# Designing a minibinder for an ArsR/SmtB family transcription factor

The binder covers a mostly helical surface of an ArsR/SmtB family transcription factor from Agromyces, formed by a stretch near the start of the chain and a helix much further along. The binder has 64 residues and meets this surface with its first two helices.

Target sequence: METTPDPDGIRDIVDADVLKAFTHPLRNRLYDLLAVDGPATVSMLAERAGVAIGSVSHHLGILARAGLVVEAPELARDAREHWWQRAQRGIRWSSSRLADPAARTIADSLEAQMLQEQHDRARQWLDERDARPEWSEVAFAHQSRLWLSPAELAELDEAIVALVRSYSGRDHDGREAVLMWARAFPNRP

Starting binder: GVSPEQLRFLQFPAYFWFKRFGGKRTPEIVEELFELLKELVRDYDPEMSEEDTEEIARKTIAEA

Co-folded model of the target and the binder:
């Protein structure tokens, strides 16, 4: 079953087969490139990812069957261009909402994978920031301890999403791709 | 083939699978994980032999 594209929406994932689409590192990277750069052709993605065109096409097919990407033929300037874009603005999942034990395992694994990748990219920034003094002055890391109810944490989540969204959709001129994430969960030292 | 990064990521499903069953490793629990891991390895490299796929899955379980 295909998911209708909703480029302004976030898709809640409830199907193990859809989550499996993200466990392959190349598929994850292709999806991330589409998030950062917007719509792209197979040739552009192959060049950026450093892999063969056939490999990109194969993995985009897998992402498409999962409803995560769609072709964007309206962007083609001729019949040979095959443009792709994300089907939604983003995705969201929770293992607690999945009935199948294998699906829950994959969901937990994907979140652990994401956390590891976030850590690796943050460490890379620590290694590179001296070469980027203009950006070092404004890059940030915040940590807070808050006493919140579950309802208040849900409100905070919505506020963060709205704030981040107010920065989206800007042209790339004079700008760089900035990675931001937030995590919040009950925790006492 | 399967990259070193992919091999490391296979540890996550093994970890969470056993955790779900309280750390128990009955033959049934292990066999179901084995099948799940083989499915993931086949997705990583569809042309890999069944022998190599099974070896990677077994090593992942042994290291979990």

Every structure and binding effect here comes from computer prediction, so each is presumably a fair guess and none is a measurement. Each candidate makes one replacement in the parent, the best design so far, which stays in place unless a candidate beats it.

## F9Y

Phe9, in the binder's first helix, rests against the target's Pro25 and Gln113. What does adding a hydroxyl do?

Predicted binding is essentially unchanged. Tyr9 keeps both contacts and adds a hydrogen bond to the target's Glu117, without apparent benefit.

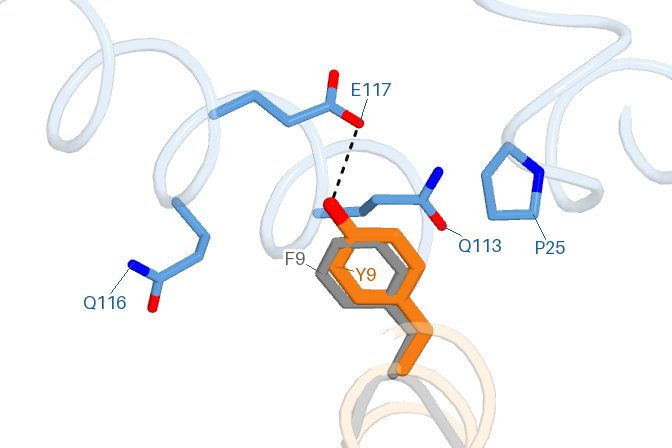
F9Y beside target Pro25, Gln113 and Glu117, with the old side chain gray, the new one orange and target residues blue. Only one of the repeated predictions is pictured each time, with dashes for its possible hydrogen bonds; the description keeps to bonds found in a majority of the models.

## W17N

Further along that helix, Trp17 lies on the target's Pro101 and Thr105. Can asparagine take its place?

The replacement is predicted to impair binding severely. No reliable bound arrangement emerges, probably because a small amide cannot cover the surface that the indole did.

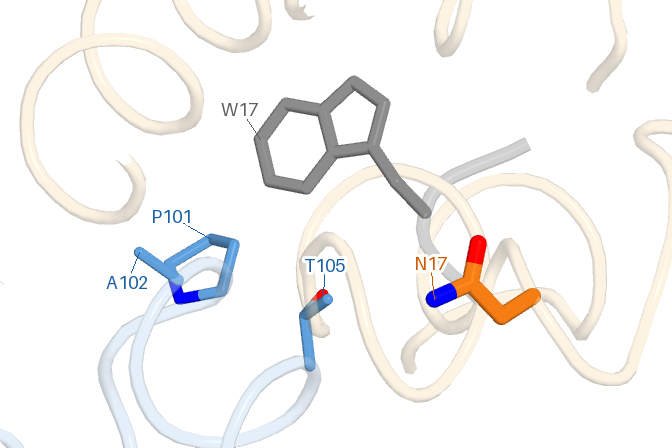
W17N laid onto the parent's pose, near target Pro101, Ala102 and Thr105.

## E5A

The binder's Glu5 touches the target's Pro25 and sits near the similarly charged Glu117. How does alanine compare?

Binding is predicted to stay about the same. Ala5 makes no consistent contact, so any relief from repulsion may be offset by lost packing.

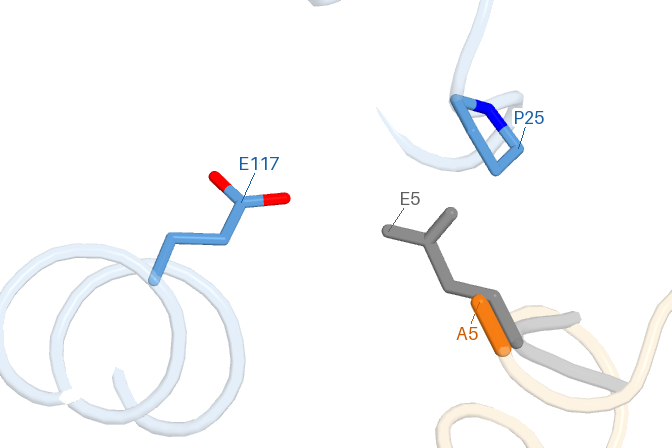
E5A near target Pro25 and Glu117.

## Y44S

Tyr44, in the binder's second helix, leans on the target's His24. What follows from shrinking it to serine?

This is predicted to impair binding. Ser44 only grazes the target's His24, His58 and His59. The binder's Leu40 and Pro46 gain contacts, but Glu5 and Gln6 leave the target's Pro25, suggesting that the ring helps position the whole binder.

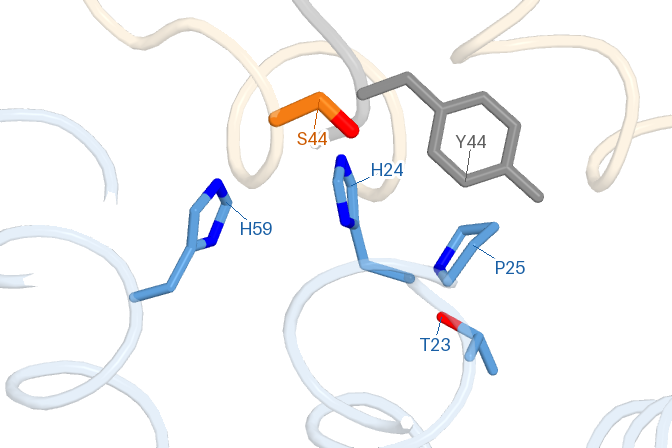
Y44S with target Thr23, His24, Pro25 and His59.

## F16H

The first helix sets Phe16 against the target's Asp108, Ser109 and Ala112. Will histidine serve?

Histidine is predicted to impair binding, and the model finds no dependable placement for the binder. The smaller, more polar ring probably covers this patch poorly.

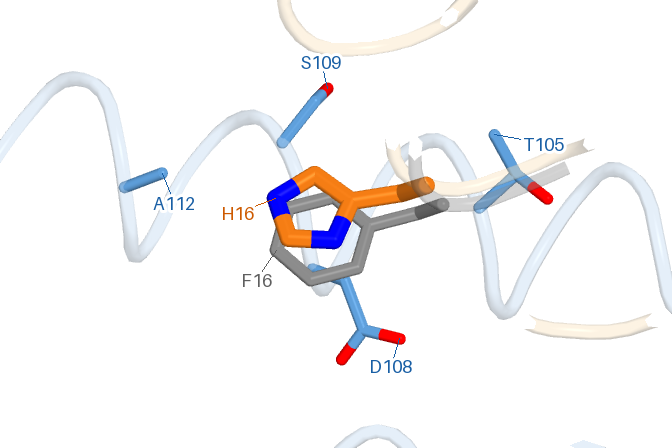
F16H near target Asp108, Ser109 and Ala112.

## P13V

Pro13, within the first helix, just brushes the target's Thr105 and Ser109. What happens with valine?

Valine is predicted to improve binding greatly, and this candidate becomes the parent. The backbones of Val13 and Phe12 now both hydrogen-bond to the target's Ser109. Proline lacks a backbone NH and distorts helices, so removing it plausibly lets this stretch settle against the target.

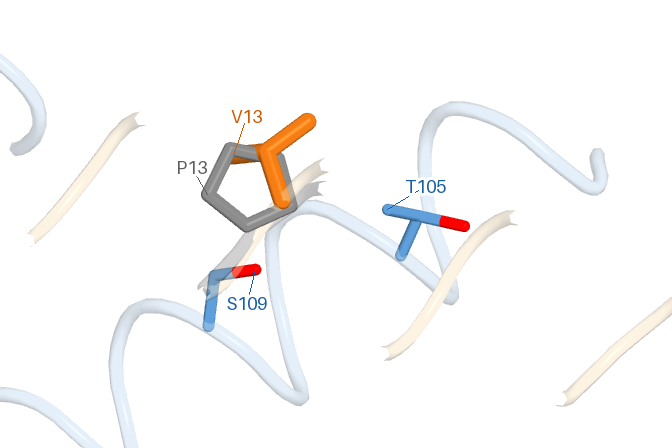
P13V beside target Thr105 and Ser109.

## F9L

In the new parent, Phe9 nestles among the target's Thr23, Ser109, Leu110 and Gln113. How does leucine fare there?

Little changes in predicted binding. Leu9 keeps all four contacts, suggesting that a sizeable nonpolar side chain suffices without being aromatic.

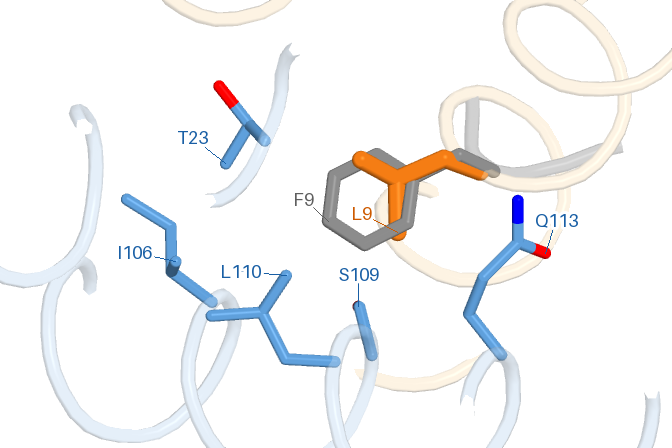
F9L among target Thr23, Ser109, Leu110 and Gln113.

## D43Y

Asp43, on the second helix, forms a salt bridge with the target's Arg27. What if it becomes tyrosine?

The change is predicted to impair binding. Tyr43 lies against the target's Lys20 instead, and the added packing apparently fails to make up for the lost charge pair.

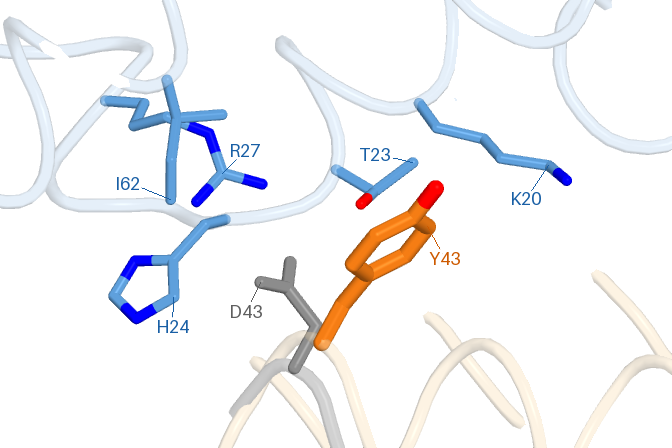
D43Y near target Lys20 and Arg27.

## E47D

The binder's Glu47 sits in a loop, without lasting target contact. Does shortening it matter?

No real difference in binding is predicted. Asp47 keeps the charge and likewise stays clear of the target.

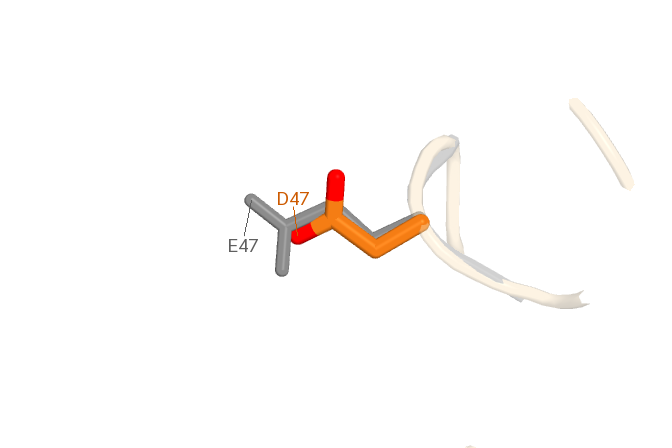
E47D, with no target residue close enough to draw.

## F9N

What does asparagine do in place of Phe9, which contacts the target's Thr23, Ser109, Leu110 and Gln113?

It is predicted to impair binding. Asn9 touches and hydrogen-bonds to Gln113 but loses the other three partners, and the binder's Phe12 and Val13 lose their backbone bonds to Ser109. Nonpolar bulk here probably keeps the helix seated.

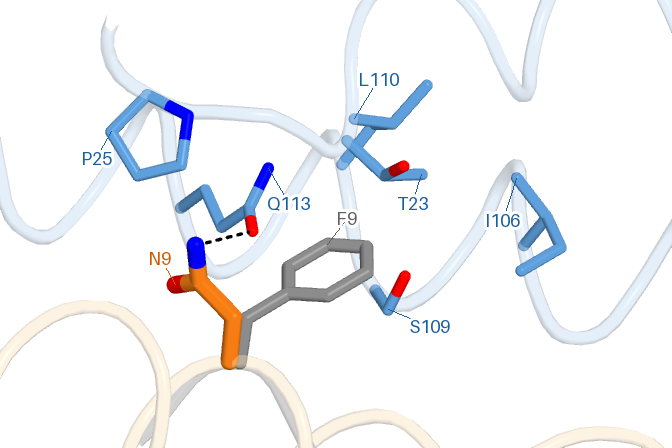
F9N with target Thr23, Ser109, Leu110 and Gln113.

## L36R

Leu36, in the second helix, lightly touches the target's Lys20, Ala102 and Ile106. How does arginine suit this spot?

Arginine is predicted to impair binding. It reaches Ala102 but brings positive charge close to Lys20, a likely source of repulsion. The binder's Glu39 also stops packing against that lysine.

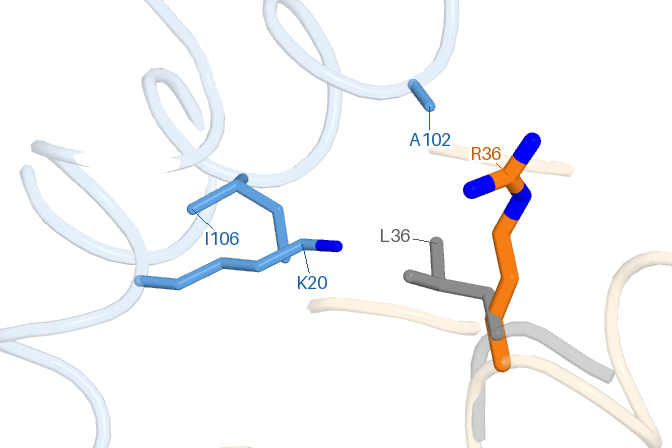
L36R near target Lys20, Ala102 and Ile106.

## F9S

Can serine stand in for Phe9 among the target's Thr23, Ser109, Leu110 and Gln113?

Serine is predicted to impair binding sharply. Ser9 retains only a hydrogen bond to Gln113, and both backbone bonds from the binder to Ser109 disappear. Being smaller than asparagine, it presumably leaves even more space unfilled.

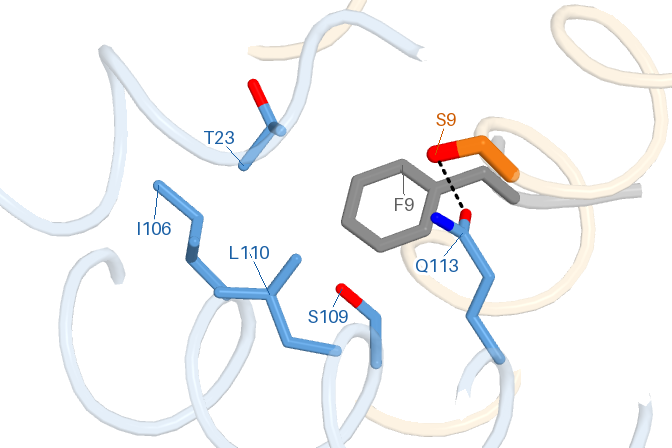
F9S with target Thr23, Ser109, Leu110 and Gln113.

## F9Y alongside Val13

With Val13 present, Phe9 meets the target's Thr23, Ser109, Leu110 and Gln113. What does tyrosine do in this setting?

This time it is predicted to impair binding greatly. Tyr9 hydrogen-bonds to the target's Asn28 and keeps Thr23 and Gln113, but loses Ser109 and Leu110. The hydroxyl tolerated in the starting design may not fit now that position 9 sits differently.

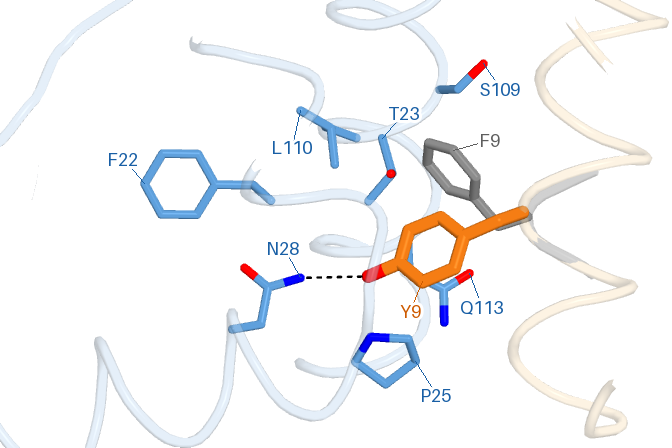
F9Y with target Thr23, Asn28, Ser109, Leu110 and Gln113.

## Q6F

Gln6, early in the first helix, rests on the target's Pro25. What comes of putting phenylalanine there?

The replacement is predicted to improve binding, and it joins Val13 in the parent. Phe6 also rests on Pro25, and aromatic rings often stack well on proline, a plausible source of the gain.

Other contacts shift too. The binder's Arg8 pairs with the target's Asp120, Glu5 gains a backbone hydrogen bond to Gln113, and Leu36 meets Ala102. Meanwhile, the binder's Glu39 stops packing on Lys20, and Tyr44 loses a hydrogen bond to the Thr23 backbone.

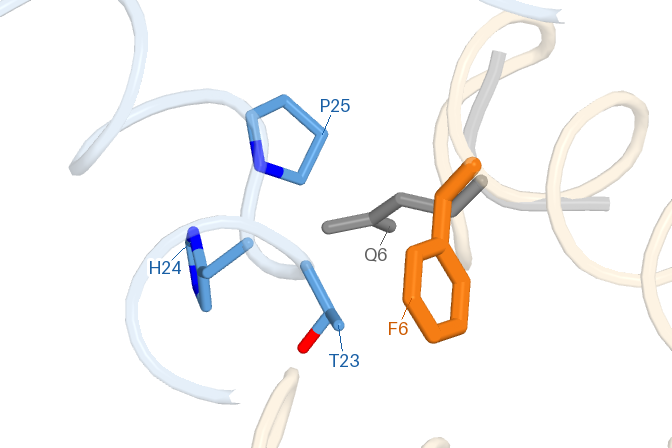
Q6F beside target Thr23, His24 and Pro25.

## F6Y

The binder's Phe6 now covers the target's Pro25. Does a hydroxyl on this ring make a difference?

Predicted binding holds level, so the parent keeps phenylalanine. Tyr6 makes the same contact, consistent with the ring being what matters.

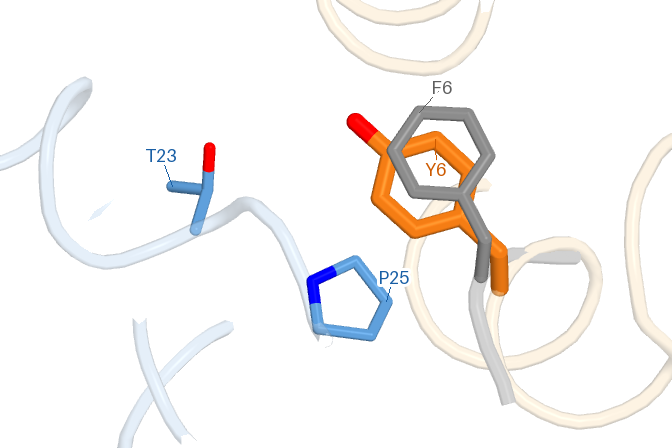
F6Y near target Thr23 and Pro25.

## V2I

Val2, in the loop that begins the binder, has no stable target contact. What about the slightly larger isoleucine?

Binding is expected to remain much as it was. Ile2 finds no steady partner either.

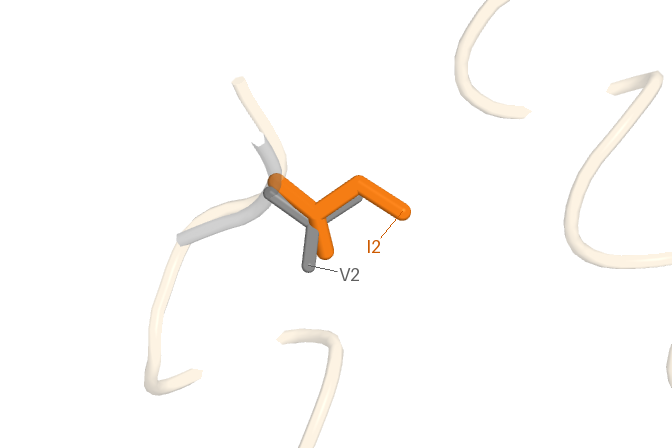
V2I, with no target residue within drawing range.

## R20K

The first helix's Arg20 touches the target's Pro101 and positively charged Arg104, and forms a salt bridge with Asp108. How does lysine compare?

The two are predicted to bind about equally. Lys20 in the binder loses the salt bridge, stays against Pro101 and Arg104, and adds the target's Thr105. The bridge appears dispensable, or the new packing compensates.

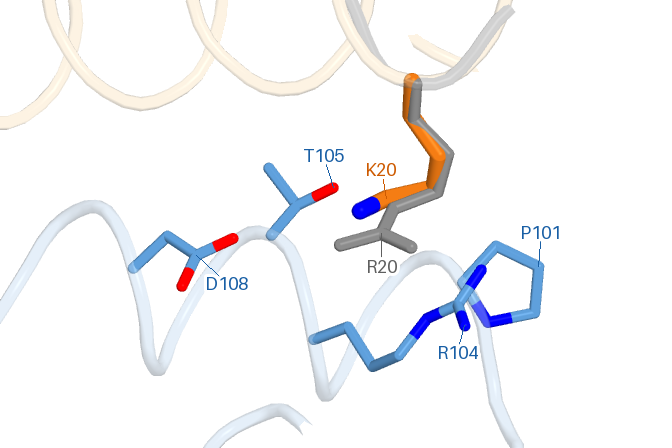
R20K with target Pro101, Arg104, Thr105 and Asp108.

## E39K

Glu39, on the second helix, forms a salt bridge with the target's Lys20. What does reversing its charge do?

Predicted binding hardly moves. Lys39 makes no steady contact, so the bridge seems to contribute little, and the parent keeps glutamate.

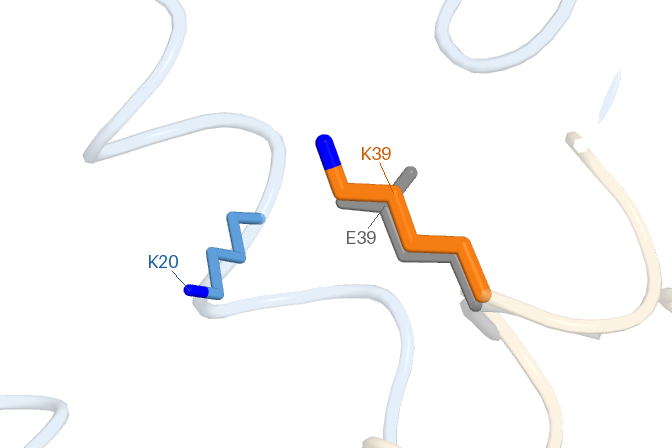
E39K near target Lys20.

## What this target wants from a binder

The best design carries P13V and Q6F. It is predicted to bind far better than the starting binder, with a confidently modelled interface.

Final binder: GVSPEFLRFLQFVAYFWFKRFGGKRTPEIVEELFELLKELVRDYDPEMSEEDTEEIARKTIAEA

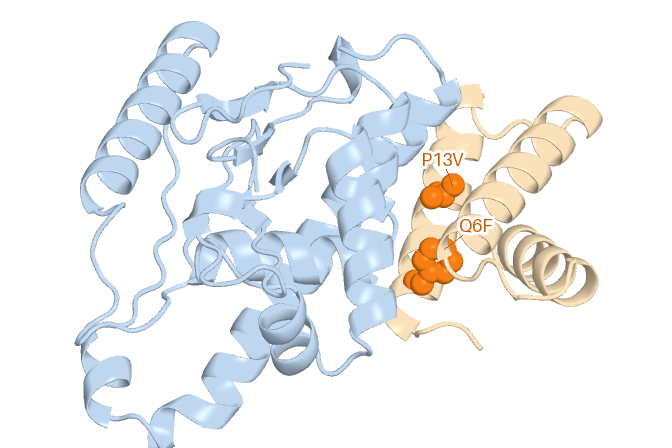
The whole final complex, with the target pale blue, the binder pale orange and side chains that differ from the start as orange spheres.

The predictions favor a largely nonpolar face on the binder's first helix. Position 6 does well with phenylalanine or tyrosine over the target's Pro25. Position 9 suits phenylalanine or leucine against the target's Thr23, Ser109, Leu110 and Gln113. Valine is preferred to proline at 13, where it and Phe12 make backbone hydrogen bonds to the target's Ser109. Phe16 and Trp17 supply large rings along the target helix from Pro101 to Ala112.

On the second helix, the predictions favor keeping Tyr44 against the target's His24, Asp43 paired with Arg27, and nonpolar Leu36 near Ala102. Binder positions 2, 5, 20, 39 and 47 tolerate the replacements tried.

The models argue against small or polar substitutes at binder positions 9, 16, 17 and 44, tyrosine at 9 once Val13 is present, tyrosine at 43, and arginine at 36 beside the target's Lys20.